# Editing a minibinder against a Strongyloidea Miro domain-containing protein

Target, a Miro domain-containing protein from Strongyloidea (possibly a single domain of it): MQGIVGTTSSGKTSLVHRYLTGTFTAEESPEGGRFKKEVFIDGLSHLLLIRDEGSATPDVQFSLWVDAVIFVYSVDNQESFERVRHFYSHMNKFRNVADMPVLLVGTKDTLSEKNPRVISEEEGKQMANHLKRCAYYETCATYGLNVERVFKDGTCFKDYLLL

Starting binder, 79 residues: QSFQKYYFKFGEVIMRIVIVIMDDGKLYIVTPKNDFEPKLFEFDDPKGPVTFILDDDKGILRGIYDPKTNTLTVTYKPN

Modelled complex:
């Protein structure tokens, strides 16, 4: 199961919606959601489970159960970026998060003259390096930039096959 | 702290159980309930075997974990 973690202003709702439907929504989901998608990796069919915690901080149950975590922030929102460290630290209370696949995603959906970029790509990469075993992507849900790559990147399917 | 994943096969059904013992002796056991929602069981520094039961519309999952021997026994009786 992939966990999606970020503030309500991170763009995580738009990211998940774009991946599932191929369309954009600006709506936020404070409750989050639970989603299944069939994906093909190397010609093999897989069932990807996605859990978006909405506005909630990851609890002990979520932290222990997920196979991979995608931390999401908006490149125009400093608070969403700083909250990534808080979410990571909170999960580390219950398990060593460095022992599982982690992705960091900077969303660009809301960039405009009124909402300029405040987190540089280099700052995003430095955060990912600090989180260990962490790939970094920047996404745009309005036209699908890197959206599929985020959800397919990471080898958490092998953990499902180790039965 | 310890973090352990166990996989049990009951016919075509595969169940994951997670067991964590914290440095302060707190024991967490996490069992499947549905595809997304596991069930959490908490035990405050148990000195012997603990039992956990998940009884739902799909069946009855019963387990016994002994932290002293690090042994887990699980039975599943589907509906």
């Amino acid at each position: 199961m992939q966990g999606i973690v970020g503030t309500t202003s991170s763009g995580k709702t738009s990211l998940v919606h774009r991946y599932l439907t191929g369309t954009f929504t600006a709506e936020e989901s404070p409750e989050g959601g639970r989603f299944k998608k069939e994906v093909f990796i190397d010609g093999l069919s897989h069932l990807l489970l996605i859990r978006d915690e909405g506005s909630a901080t990851p609890d002990v149950q979520f932290s222990l159960w997920v196979d991979a975590v995608i931390f999401v922030y908006s490149v125009d929102n400093q608070e969403s970026f700083e909250r990534v460290r808080h979410f990571y630290s909170h999960m580390n209370k219950f398990r060593n998060v460095a022992d599982m696949p982690v992705l960091l995603v900077g969303t660009k959906d809301t960039l405009s003259e009124k909402n300029p970029r405040v987190i540089s790509e280099e700052e995003g990469k430095q955060m990912a390096n600090h989180l260990k075993r962490c790939a970094y992507y920047e996404t745009c849900a309005t036209y699908g930039l890197n959206v599929e790559r985020v959800f397919k990147d990471g080898t958490c399917f092998k953990d499902y096959l180790l039965l | 702290q310890s973090f352990q994943k166990y996989y049990f096969k009951f016919g075509e059904v595969i169940m994951r159980i997670v067991i964590v013992i914290m440095d302060d002796g707190k024991l967490y056991i996490v069992t499947p309930k549905n595809d997304f929602e596991p069930k959490l069981f908490e035990f405050d520094d148990p000195k012997g075997p603990v039992t956990f039961i998940l009884d739902d519309d799909k069946g009855i999952l019963r387990g016994i974990y002994d932290p002293k021997t690090n042994t887990l026994t699980v039975t599943y009786k589907p509906n």

The target site included helical residues V60, Q61, L64, W65, K93 and F94, strand residues R34, F35, K36, L49, I50 and R51, and loop residues M1, D67, R95, N96 and L163. The binder met it with three strands and a loop containing its residues 32 to 38. All structures and changes in binding described here were predicted by computation, and none was measured.

## Round 1: F36I

Binder loop residue F36 lay against target M1, R34, F35, K36 and L49, with a backbone hydrogen bond to R51. With isoleucine there, the design ranked worse. I36 kept target M1, R34 and L49 but lost the other contacts, perhaps because a short, branched side chain filled this broad patch poorly.

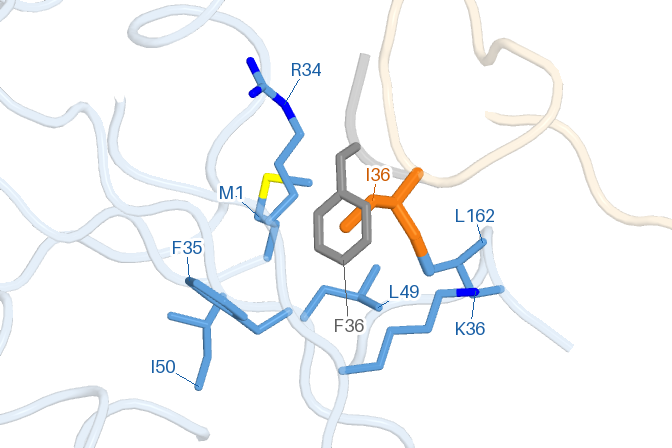
F36I near target R34, F35, K36 and L49, with the old side chain in gray, the new one in orange and target residues in blue. These views use one predicted model apiece and draw its polar contacts as dashes; some don't hold up in repeat predictions, and the text doesn't count them.

## Round 2: F36G

Glycine replaced the same F36, removing the ring that lay among target R34, F35, K36 and L49. This ranked far worse. No reliable pose emerged, so lost packing and a looser loop were only plausible explanations.

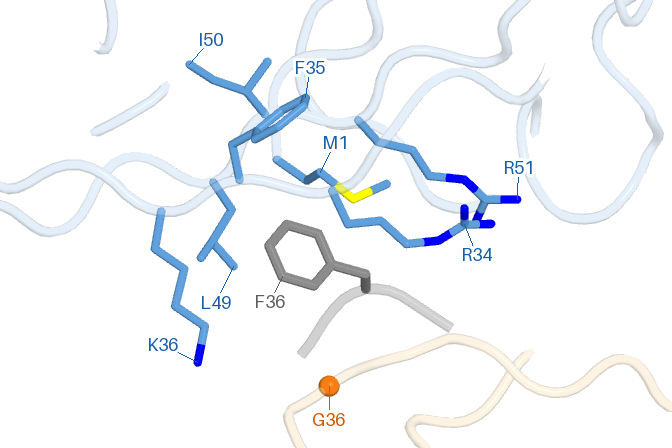
F36G overlaid on the earlier pose, near target R34, F35, K36 and L49.

## Round 3: T31V and E37D

Binder T31, on strand 3, only grazed target W65, while loop residue E37 formed a salt bridge with target R34. The pair of edits ranked better and became the running best. V31 still just brushed W65, but D37 paired with both R34 and R51. The shorter acid may have sat better between the arginines, though neither edit was tested alone.

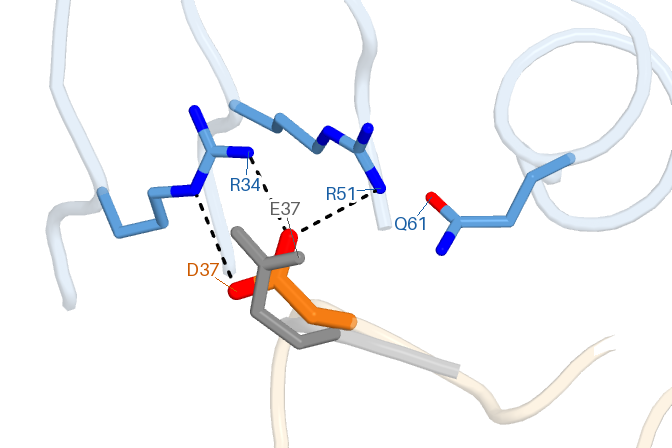
E37D with target R34, R51 and Q61.

## Round 4: F36M

In the running best, binder F36 had its original contacts and also reached target I50. Methionine ranked far worse. M36 touched target R34, K36, L49 and I50, but lost M1, F35 and the backbone bond to R51. The flexible chain may have held the loop less securely in this design.

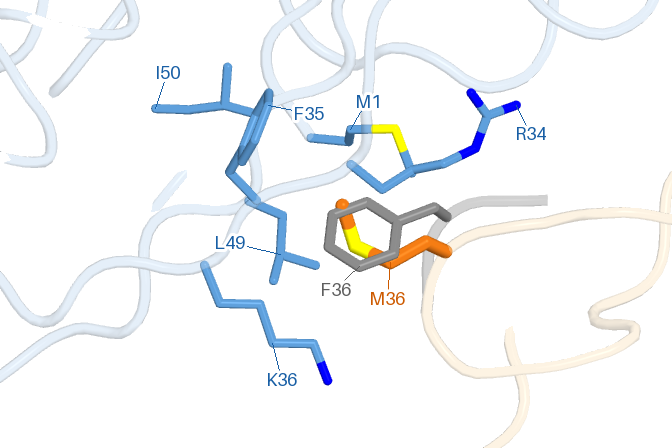
F36M among target R34, K36, L49 and I50.

## Round 5: F36L and D37E

These edits changed binder F36, seated in the patch around target L49, and D37, which bridged target R34 and R51. Together they ranked far worse. L36 kept most of the packing but lost I50 and the backbone bond to R51, and E37 made only slight contact with R34. Either change could have been responsible.

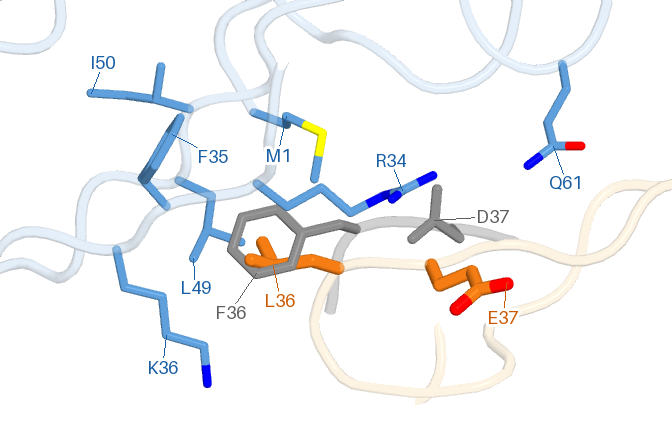
F36L and D37E near target R34, F35, K36 and L49.

## Round 6: F36G

Binder F36, still against target R34, L49 and their neighbors, was changed to glycine, now in the design carrying V31 and D37. The result ranked far worse. G36 scarcely reached R34, and binder D35 lost its packing and salt bridge with target K36. The ring seemed to help position the surrounding loop.

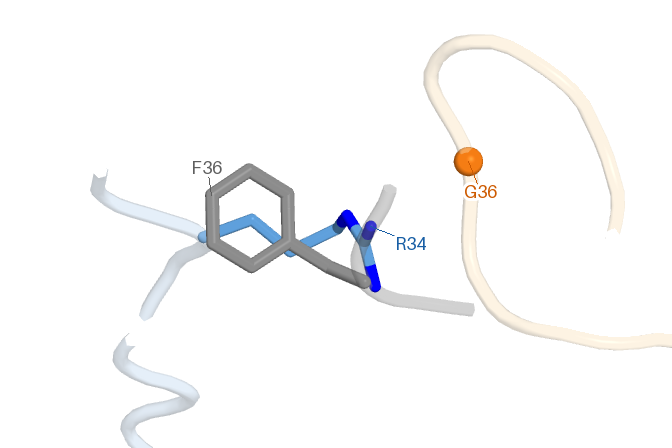
F36G beside target R34, with the earlier binder overlaid on the new pose.

## Round 7: Y28E

Binder Y28, on strand 3, rested against target V60 and L64. Glutamate here ranked far worse and gave no trustworthy pose. A charged group was probably a poor substitute for an aromatic ring on this nonpolar helix surface.

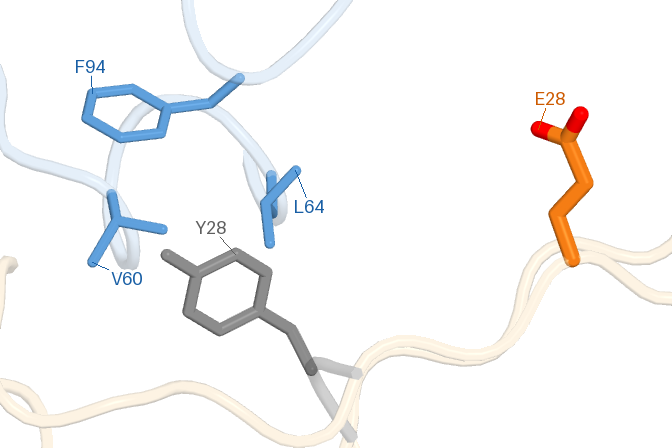
Y28E overlaid on the earlier pose, near target V60, L64 and F94.

## Round 8: V30I

Binder V30, also on strand 3, contacted target L64 and W65. The isoleucine variant ranked worse. I30 touched the same residues, so the contacts did not explain the drop, although the extra bulk may have crowded the helix.

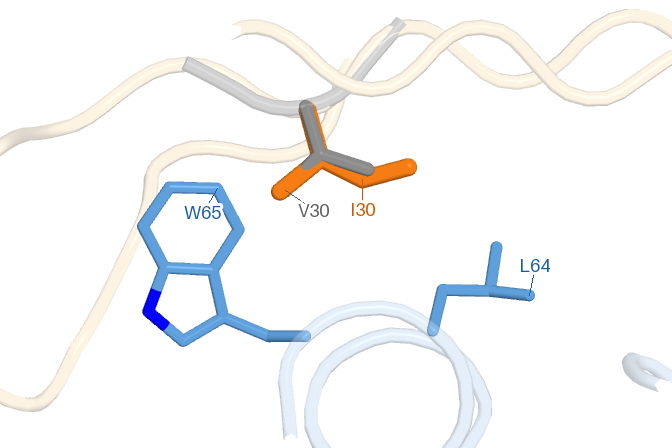
V30I against target L64 and W65.

## Round 9: V30A

Alanine shortened the V30 side chain that met target L64 and W65. The design ranked about the same, and the running best stood. A30 kept only W65, while binder L40 reached target V60 and D37 settled against R34. Binder F36 left target I50 and traded its backbone bond to R51 for one to W65. These shifts may have offset the lost packing.

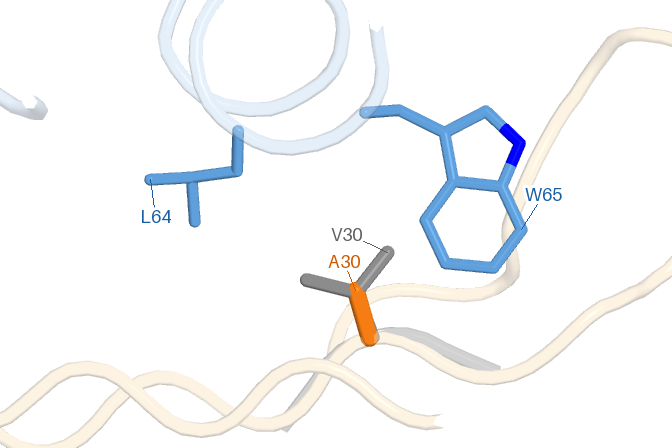
V30A beside target L64 and W65.

## Round 10: P38E

Binder loop residue P38 lay against target Q61 and W65, with a backbone hydrogen bond to Q61. Changing it to glutamate ranked worse. E38 added a salt bridge to target R51 and hydrogen bonds to Q61 and W65, but binder F36 lost target M1, L49 and I50. The polar gains apparently came at the cost of more valuable packing.

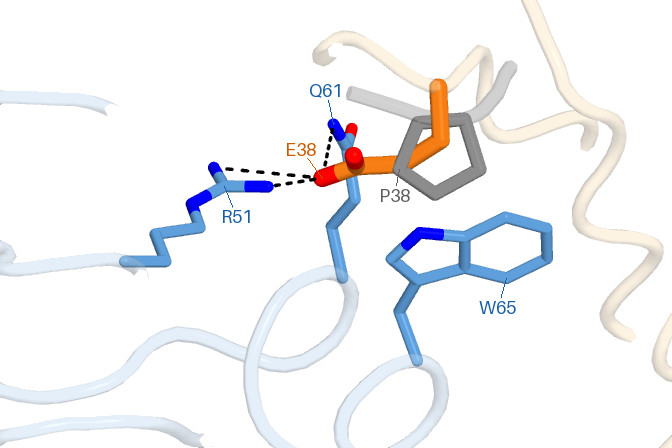
P38E with target R51, Q61 and W65.

## Round 11: V20Q

Binder V20, on strand 2, touched target L64. Glutamine ranked better and joined V31 and D37 in the running best. Q20 kept the L64 contact and hydrogen-bonded to the backbone of target F94, while binder Q1 lost its bond to that backbone. A strand residue may have supplied this bond more steadily than the end of the chain.

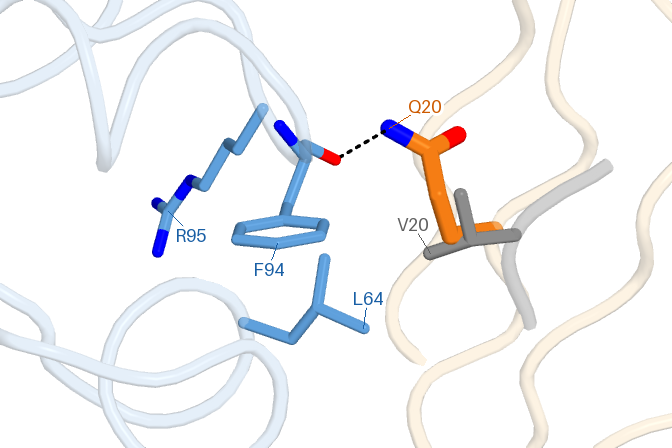
V20Q with target L64, F94 and R95.

## Round 12: F36M

With Q20 in place, methionine again replaced binder F36, which touched target M1, R34, F35, K36 and L49 and bonded to R51 through its backbone. It ranked about level and was not kept. M36 lost target F35 but, unlike in round 4, retained M1 and the R51 bond. Binder D35 gave up packing against target K36 and gained a backbone bond to W65. Tolerance for methionine seemed to depend on how the loop settled.

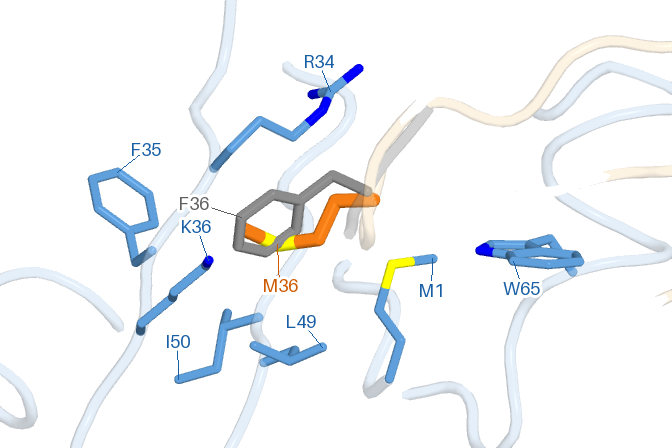
F36M near target M1, R34, K36, L49 and W65.

## Round 13: M22R

Binder M22, on strand 2, leaned on target F94. Arginine ranked far worse. R22 left the ring and hydrogen-bonded to the backbone of target K93, likely a poor exchange for a nonpolar contact.

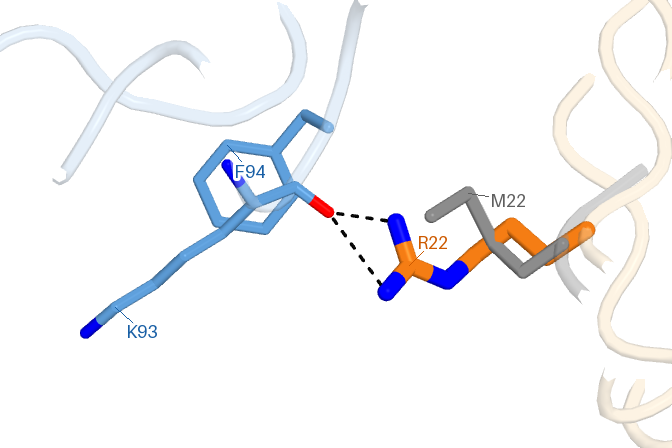
M22R with target K93 and F94.

## Round 14: F36G and D37E

The edits removed binder F36's ring from the patch around target L49 and lengthened D37, the partner of target R34 and R51. This combination ranked far worse. E37 kept both salt bridges and added a hydrogen bond to target Q61, but G36 hardly touched R34 and binder D35 lost packing against target K36. Given the earlier glycine results, the missing ring was the likelier cause.

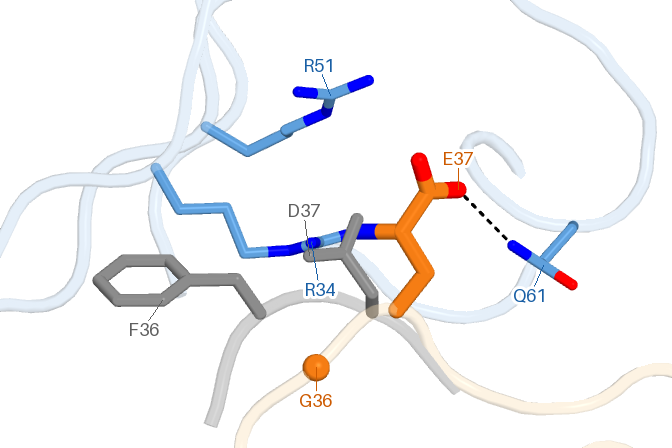
F36G and D37E near target R34, R51 and Q61, with the earlier binder overlaid on the new pose.

## Round 15: P38A

Alanine replaced binder P38, which contacted target Q61 and W65. The ranking was essentially unchanged, and proline stayed. A38 preserved those contacts, including the backbone bond to Q61, and binder F36 gained a backbone bond to W65. The proline ring itself appeared dispensable.

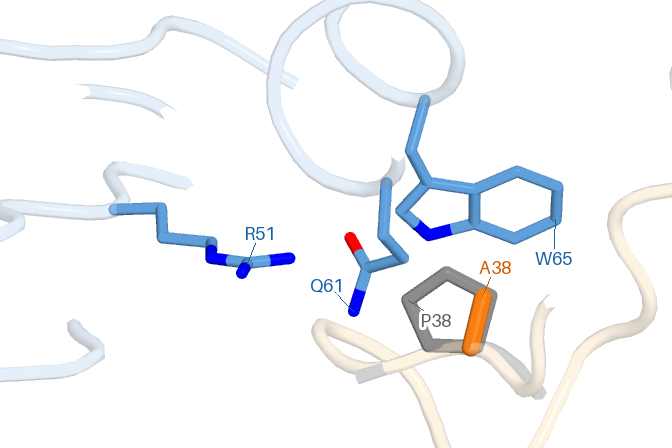
P38A with target R51, Q61 and W65.

## Round 16: R16K

Binder R16, on strand 2, lay against target W65, hydrogen-bonded to its backbone and formed a salt bridge with D67. Lysine ranked better and entered the running best. K16 made the same contacts, while binder K5 no longer sat near the like charge of target R95. Reduced repulsion may have helped, though the contacts left the cause uncertain.

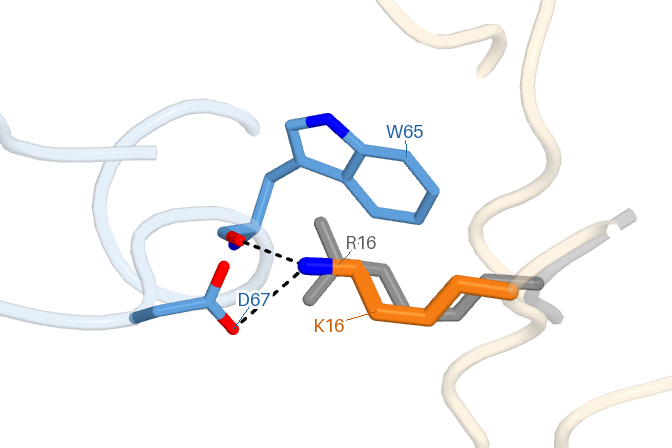
R16K with target W65 and D67.

## Round 17: P38T

Binder P38, still against target Q61 and W65, became threonine. The design ranked no differently to speak of and was set aside. T38 kept the backbone bond and W65 contact, exchanging its packing against Q61 for a hydrogen bond. Binder L40 reached Q61, but D37 lost its salt bridge with target R51, so gains and losses may have cancelled.

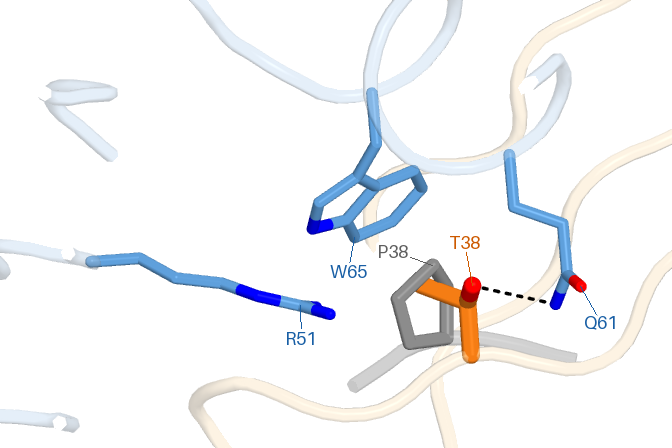
P38T with target R51, Q61 and W65.

## Round 18: K5R and V30S

Binder K5, on strand 1, by now formed a salt bridge with target D67, and V30 touched target L64 and W65. The double edit ranked about the same and was not adopted. R5 kept the bridge but approached target R95, and S30 kept only W65. As with alanine at 30, binder L40 reached target V60 and F36 switched its backbone bond from R51 to W65, possibly compensating. The edits' separate effects remained unknown.

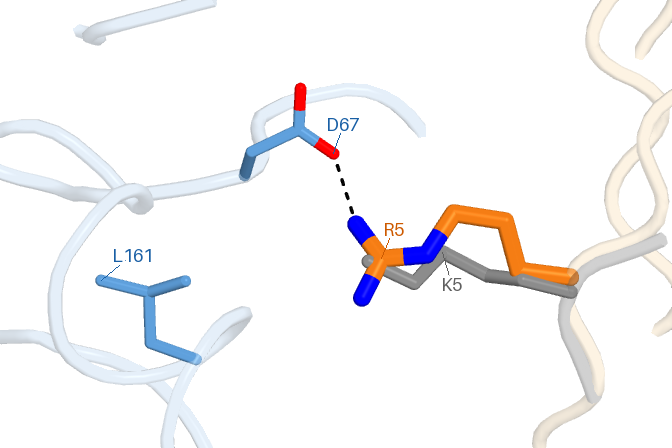
K5R near target D67 and L161.

## What the target wanted

The best design overall came from round 16 and carried R16K, V20Q, T31V and E37D: QSFQKYYFKFGEVIMKIVIQIMDDGKLYIVVPKNDFDPKLFEFDDPKGPVTFILDDDKGILRGIYDPKTNTLTVTYKPN

It ranked far better than the start, and its interface was predicted with confidence.

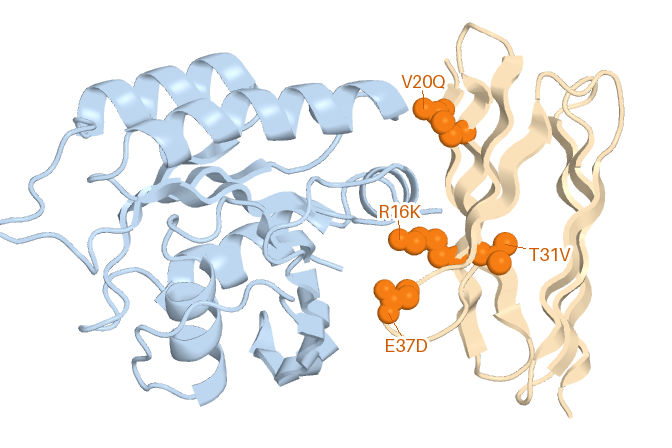
The final complex, with the target in pale blue, the binder in pale orange and side chains differing from the start as orange spheres.

The predictions favored large, uncharged side chains at the main packing sites: binder F36 against target R34, F35, K36 and L49, Y28 against V60 and L64, and M22 against F94. Nothing tried at 36 outranked phenylalanine, and methionine matched it in only one of two settings. Binder position 30 suited valine or a smaller residue, and 38 accepted proline, alanine or threonine. Binder F3, Y7, V18 and P32 added packing against target L64, R95, L163 and W65, but were never varied.

Around this packing, the predictions favored glutamine at binder 20 to reach the target F94 backbone, and lysine at 16 beside target W65 and D67. Aspartate at 37, between target R34 and R51, was favored in combination with V31. Binder K5 and D35 supplied further salt bridges to target D67 and K36.

The changes to avoid, by these predictions, were glycine or isoleucine at 36, glutamate at 28 or 38, arginine at 22 and isoleucine at 30. New polar contacts tended not to pay when nonpolar packing was lost to make them.